Scientist: The target is a Gnk2-homologous domain-containing protein from Phaseoleae: METSPLFYTLEFVNATNVDQFNQVLDNLVSNLTGIAAASGDSRRKYAAGNSTAPNLETIYVVVQCTPDLSQQDCNRCLVEAFSRITSSGKISGRVATPSCNIRYENYRFYNEPSTTTVAPAPSL

The starting minibinder is: REIFLEYDGFVYRLVENSDPNDFDVTPIGKDNPDDDTEISATRVTDDDGEPYVAIRIRDNGEVSVYLFEEVQ

This is the structural model for those sequences.
């Protein structure tokens, strides 16, 4: 598992409600990371899904690991990668390493309809 | 949009004359025999001695090179 070089991008545009956006994104990424890492198909450690914030903004996420990673290594790679863009408040972002990548947008960018819709975590 | 690189404990930024919309990095496994996508990082200097990191991406035999400058 290699986590360097690490690339990340962020849009300049802030979400309308940054705190809600960040909470929904964090929950969605955490859920999809577990799904991708637990994939029994060694050819594809991949999860895609969406979640809608209370202000009706929908966040779309893909997480992916290279198929040679174990469940534990895929989980660690995605957690480490996401730490670079978490809490940014931006409407889209990407992190990529040689072993894993994360992308989120406020529009659907993956070819298949979402197979996972994740309810946002309750607000405090 | 800005594209950042974290490498060897430092942060770099894609130089402005590159189109950030063309930058696409897909993760590759070093031991994946079905995927010939490779990513490598090399420290380079320009003719004035300024340091950069060159990122080479080989994807299906096609090589792209992107230049990153250190963020102070």
């Amino acid at each position: 598992m290699e986590t360097s070089p690490l690339f990340y991008t962020l849009e300049f545009v802030n979400a309308t409600n940054v705190d809600q956006f960040n909470q929904v994104l964090d929950n969605l990424v955490s859920n999809l990371t577990g799904i991708a890492a637990a994939s029994g198909d060694s050819r594809r450690k991949y999860a895609a899904g969406n979640s809608t914030a209370p202000n009706l903004e929908t966040i779309y996420v893909v997480v992916q690991c290279t198929p040679d990673l174990s469940q534990q290594d895929c989980n660690r790679c995605l957690v480490e990668a996401f730490s670079r863009i978490t809490s940014s408040g931006k409407i889209s972002g990407r992190v990529a390493t040689p072993s894993c990548n994360i992308r989120y947008e406020n529009y659907r960018f993956y070819n298949e309809p979402s197979t996972t819709t994740v309810a946002p975590a309750p607000s405090l | 949009r800005e594209i950042f690189l974290e490498y060897d404990g430092f942060v770099y930024r894609l130089v402005e004359n590159s189109d950030p919309n063309d930058f696409d990095v897909t993760p590759i496994g070093k031991d994946n025999p079905d995927d010939d996508t490779e990513i490598s990082a090399t420290r380079v200097t320009d003719d004035d001695g300024e340091p950069y990191v060159a990122i080479r991406i080989r994807d299906n035999g096609e090589v792209s090179v992107y230049l990153f400058e250190e963020v102070q």

Where do they meet?

Colleague: The binder's first strand pairs with the backbone of target L6 and Y8. Binder L5, F23, V25, I55 and F68 gather around target F7, while binder R1, E6 and D24 form salt bridges with target E11, R84 and R94, respectively. Every structure and effect we discuss is a prediction, with no measurement behind it.

Scientist: What does the first trial, E2Y/E6Q/P27T, do?

Colleague: It is predicted to bind worse, so the start remains the parent sequence. Binder E2 lies against target F12, and P27 has no lasting contact. Neutral glutamine cannot keep E6's salt bridge to target R84, which may matter, but the variant has no reliable placement and no swap can be singled out.

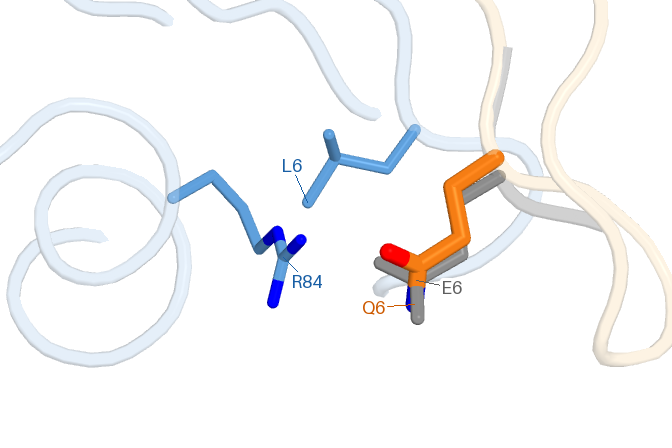
E6Q beside target L6 and R84, with the old side chain gray, the new one orange and target residues blue. Dashes in these pictures mark polar contacts in a single prediction; the text follows the consensus of the predictions, so the two can differ.

Scientist: And G29Y?

Colleague: That is predicted to bind better and becomes the parent sequence. Where the loop glycine makes no steady contact, tyrosine rests on target Q64, C65, T66, S99, C100 and N101 and hydrogen-bonds to the C65 backbone, so the added surface probably helps. Binder E2 and K30 also gain backbone hydrogen bonds to target L10 and P98, respectively.

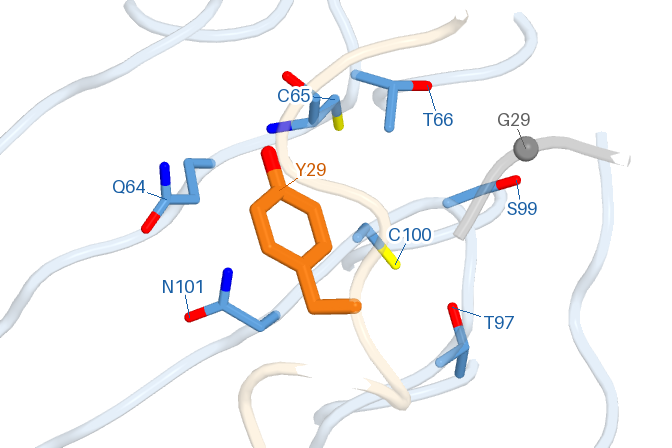
G29Y with target Q64, C65, T66, T97, S99, C100 and N101, the old binder overlaid on the new pose.

Scientist: What about D8G/Y29G/E69F?

Colleague: It is predicted to bind far better, and all three swaps carry forward. Position 8 still only grazes target S4, and position 29 gives up its contacts. Unlike the glutamate, F69 settles against target F7, T9, R94, V95 and A96. The binder shifts, bringing its V53 onto target F7 and its I57 onto target P5, while its F23 leaves F7. Burying the new ring plausibly helps, though this trial cannot separate the swaps.

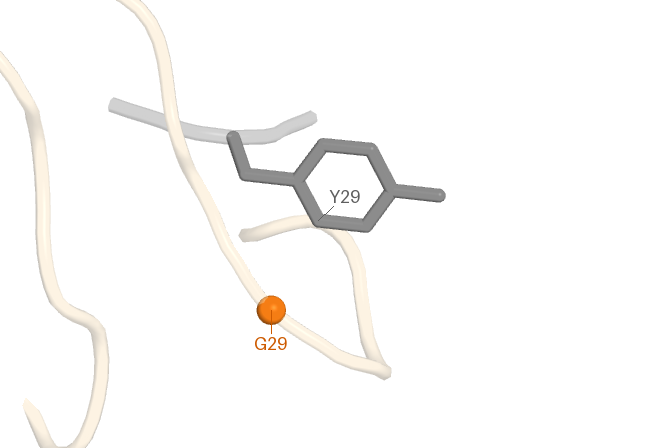
Y29G, with the old binder overlaid on the new pose.

Scientist: How does F69Y fare?

Colleague: It is predicted to bind far worse and is dropped. Tyrosine adds only a hydroxyl, yet no dependable pose emerges. Perhaps the patch around target F7 and A96 cannot accommodate that polar tip.

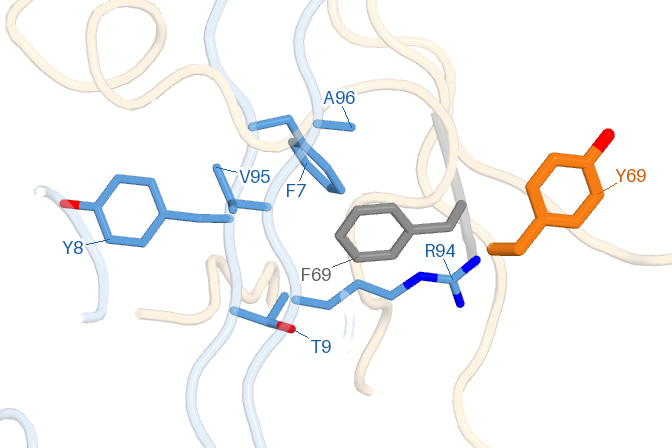
F69Y placed on the earlier pose, with target F7, Y8, T9, R94, V95 and A96.

Scientist: And next door, F68V?

Colleague: Predicted binding is far worse, so F68 stays. Its ring spans target P5, F7, A96 and T97, whereas valine reaches only F7. Binder L5 and F69 also lose target F7, suggesting that the ring supports the surrounding packing.

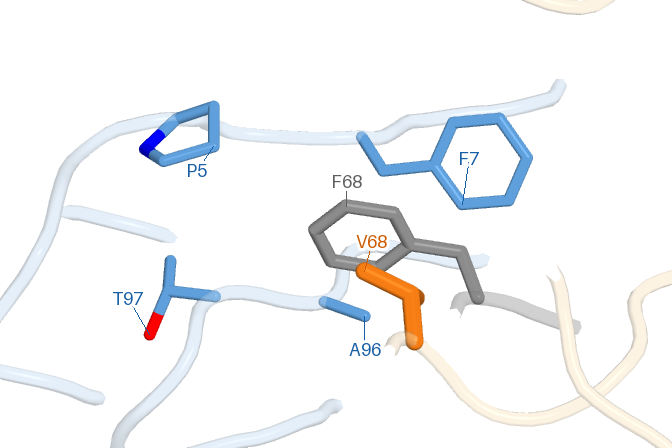
F68V with target P5, F7, A96 and T97.

Scientist: What comes of R1M/I55V/F69P?

Colleague: It is predicted to bind worse, and the parent sequence stands. Methionine keeps R1's contact with target T9 but loses the salt bridge to E11. The shorter V55 leaves target F7, and proline merely brushes target R94 in place of F69's broad contact. Lost packing is a likely cause.

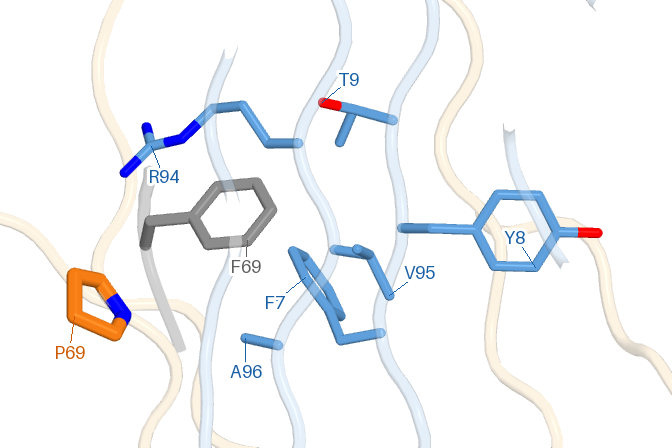
F69P with target F7, Y8, T9, R94, V95 and A96.

Scientist: And F4I/E6L/F69L?

Colleague: This set is predicted to bind far worse and is discarded. Binder I4 keeps the contacts with target Y8, and leucine at binder position 6 trades the salt bridge for packing on target L6 and R84. L69 makes just a backbone hydrogen bond to target R94, while binder L5 and I55 lose target F7. Strand pairing survives, so it appears insufficient by itself.

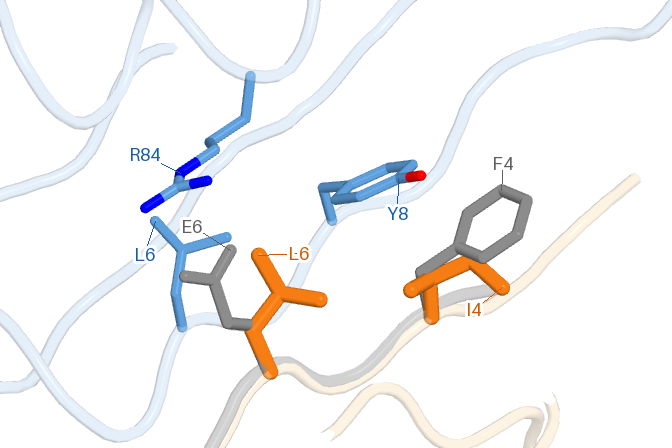
F4I/E6L with target L6, Y8 and R84.

Scientist: What does R1S/L14V/F69M give?

Colleague: Far worse predicted binding, so none is kept. The swaps remove the arginine paired with target E11, shorten a leucine grazing target F7, and exchange the F69 ring for a flexible chain. The pose is too uncertain to say which matters.

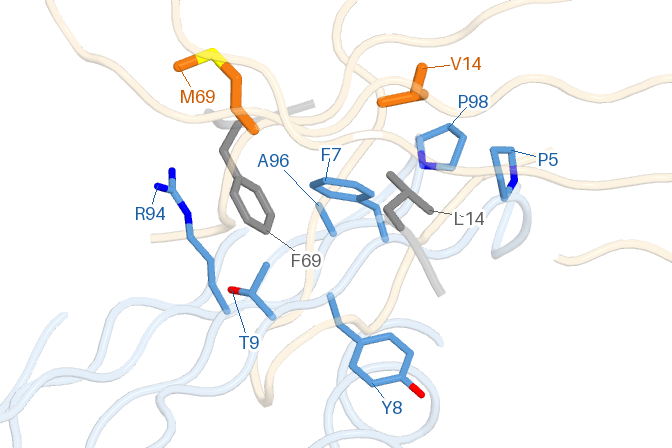
L14V/F69M placed on the earlier pose, with target P5, F7, Y8, T9, R94, A96 and P98.

Scientist: How about Y7K/V11L/F69I?

Colleague: It is predicted to bind far worse and is set aside. Binder K7 still meets target P5, and binder L11 sits more fully against target Y8. I69, however, replaces the ring's packing with a backbone hydrogen bond to target R94, hinting that hydrophobicity alone is not enough there.

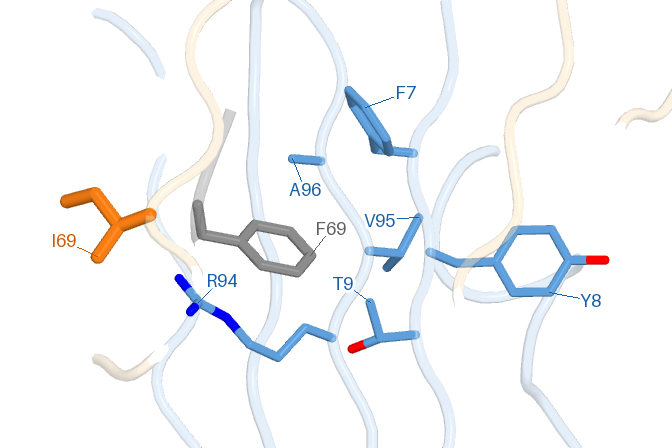
F69I with target F7, Y8, T9, R94, V95 and A96.

Scientist: And F69Q alone?

Colleague: Glutamine is predicted to bind far worse, so phenylalanine remains. The polar amide finds no stable partner, probably being a poor match for the surface the ring covers. The pose moves, breaking binder R1's salt bridge and E2's backbone bond to target L10.

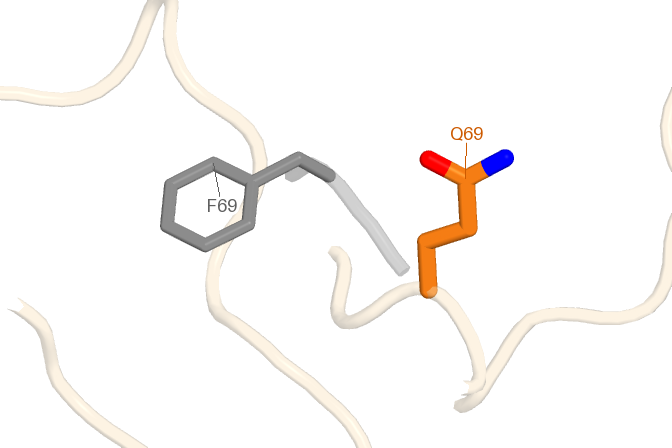
F69Q, with the old binder overlaid on the new pose.

Scientist: What happens with E2K?

Colleague: The charge reversal is predicted to bind far worse and is not kept. Lysine retains the backbone bond to target L10 and the packing on F12. Binder F69 loses target T9, but the contacts hardly explain so large a drop.

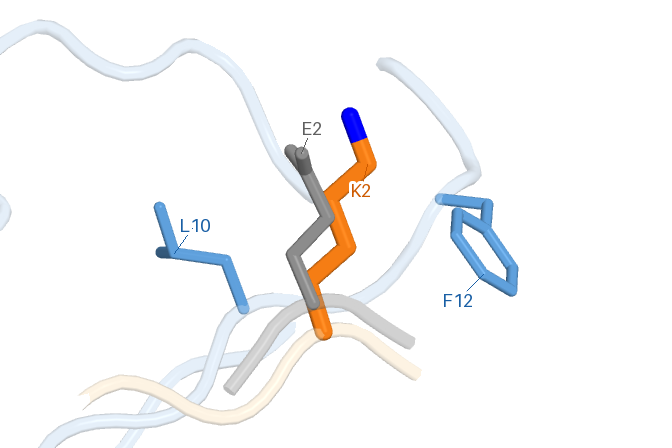
E2K with target L10 and F12.

Scientist: And F68L?

Colleague: It is predicted to bind far worse, leaving the parent sequence unchanged. Leucine keeps target F7, A96 and T97 and exchanges P5 for P98, but binder I55 and F69 come off target F7. As with valine, the cost may lie in unsettling the neighbours.

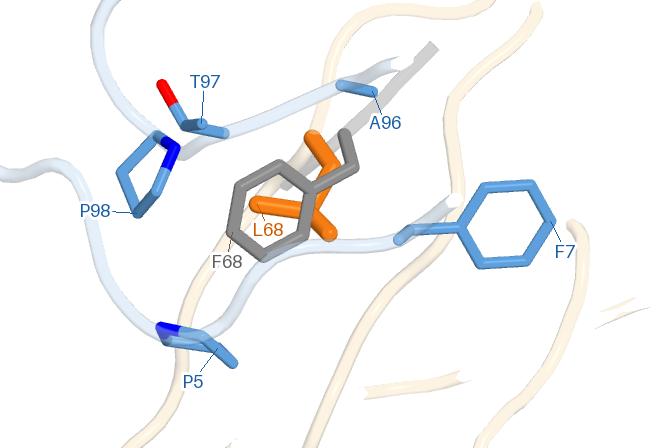
F68L with target P5, F7, A96, T97 and P98, the old binder overlaid on the new pose.

Scientist: What about Y66F?

Colleague: Predicted binding is far worse, so tyrosine stays. Either ring lies against target P5 and P98, yet without the hydroxyl, binder L5 loses target F7, and binder F69 loses target F7 and T9. The effect seems indirect, and the hydroxyl's role is unclear.

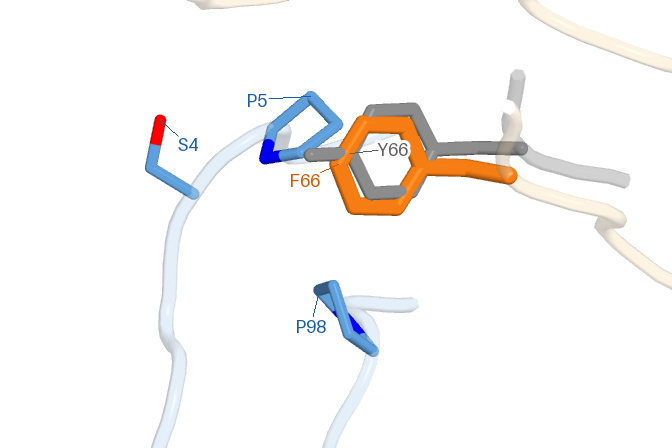
Y66F with target S4, P5 and P98.

Scientist: How does I3F/E6F/G8Y do?

Colleague: It is predicted to bind far worse and is dropped. In the parent sequence, I3 touches target F7 and T9, E6 pairs with target R84, and G8 skims target S4. Bulky rings might crowd this edge, and the salt bridge is forfeited, but there is no trustworthy pose to check.

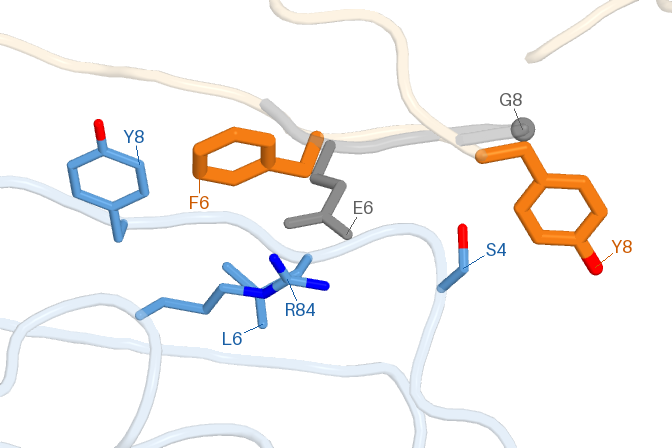
E6F/G8Y with target S4, L6, Y8 and R84.

Scientist: And E2Q/F4W/L5Y?

Colleague: That is predicted to bind far worse, and the parent sequence holds. The original residues rest on target F12, Y8 and F7, respectively. Larger side chains at binder positions 4 and 5 could disturb the strand pairing, though the variant cannot be placed with confidence.

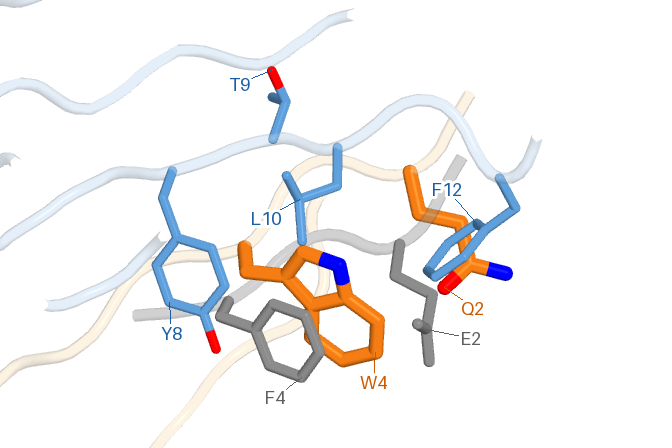
E2Q/F4W with target Y8, T9, L10 and F12.

Scientist: What does R1A do?

Colleague: It is predicted to bind better and joins the parent sequence. Arginine lies against target T9 and forms a salt bridge with E11, while alanine only brushes target L10, E11 and F12. That bridge appears dispensable, although the contacts do not explain the gain.

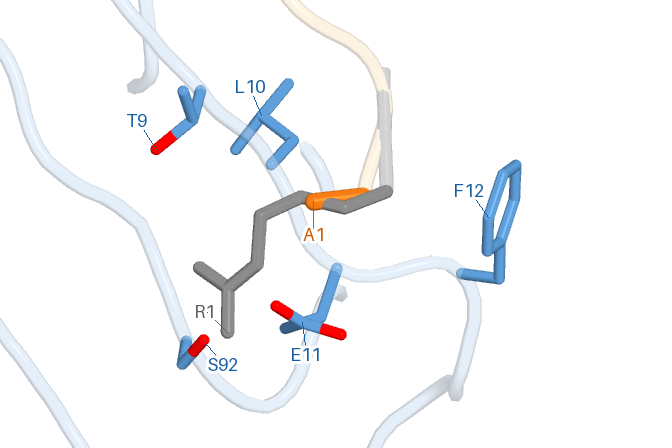
R1A with target T9, L10, E11, F12 and S92.

Scientist: And V53L?

Colleague: Leucine is predicted to bind far worse, so valine stays. Both touch target F7, but with leucine, binder I55 loses that ring and binder F69 loses target T9 and V95. The extra bulk may push its neighbours out of position.

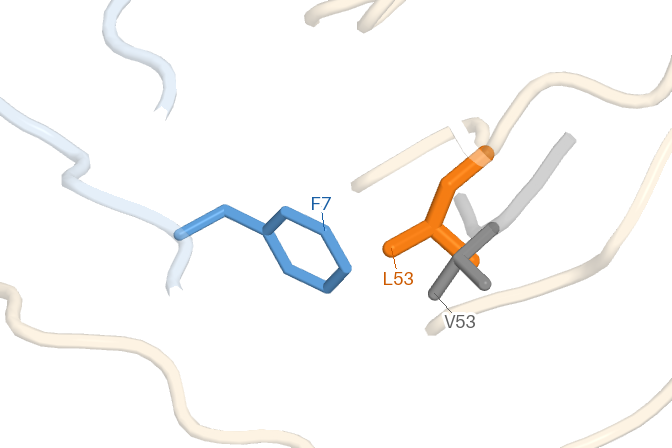
V53L with target F7.

Scientist: What about F69P by itself?

Colleague: It is predicted to bind far worse and is not adopted. The ring's packing gives way to a backbone hydrogen bond to target R94, and binder V71 moves from target F7 and T9 to R94. Proline probably cannot cover the same surface.

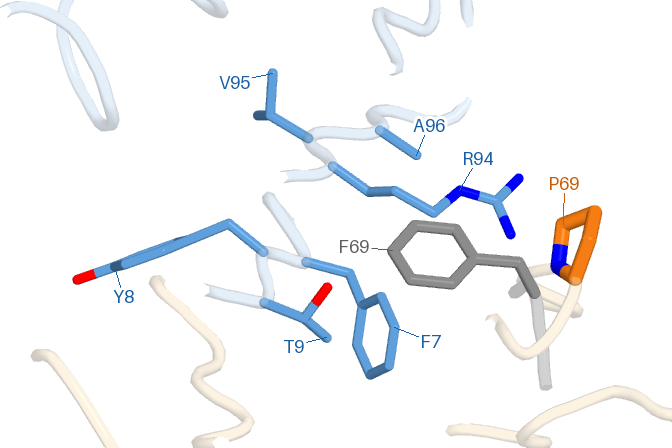
F69P with target F7, Y8, T9, R94, V95 and A96.

Scientist: Which design is best overall?

Colleague: The one carrying R1A/D8G/E69F, predicted to bind far better than the start, with a confidently modelled interface: AEIFLEYGGFVYRLVENSDPNDFDVTPIGKDNPDDDTEISATRVTDDDGEPYVAIRIRDNGEVSVYLFFEVQ

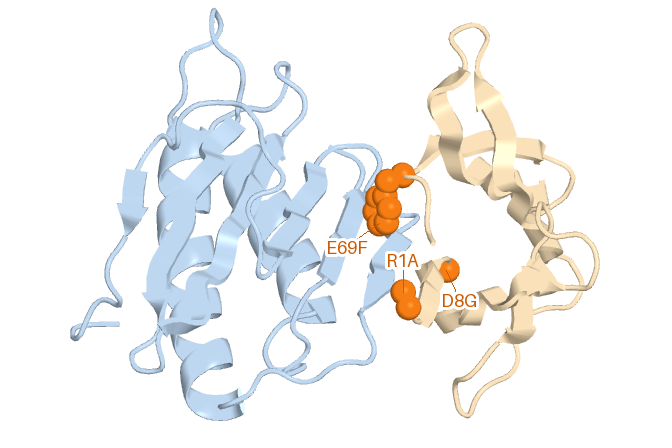
The final complex, target pale blue and binder pale orange, with side chains that differ from the start as orange spheres.

Scientist: So what does this target want from a binder?

Colleague: The predictions favor an edge strand backed by a closely fitted hydrophobic cluster. Binder E2, F4 and E6 pair with the backbone of target L10, Y8 and L6, with E6 also forming a salt bridge to target R84. Binder I3, L5, V53, I55, F68, F69 and V71 surround target F7, while binder Y7, I57 and Y66 cover target P5.

On the binder, they favor phenylalanine at 68 and 69, tyrosine over phenylalanine at 66, valine over leucine at 53, and alanine over arginine at 1. They disfavor lysine at 2, aliphatic replacements at 68, and tyrosine, glutamine or proline at 69. Loading the first strand with larger rings also looks unfavorable, though those swaps come only in groups. Around target F7, even conservative swaps carry a large predicted cost.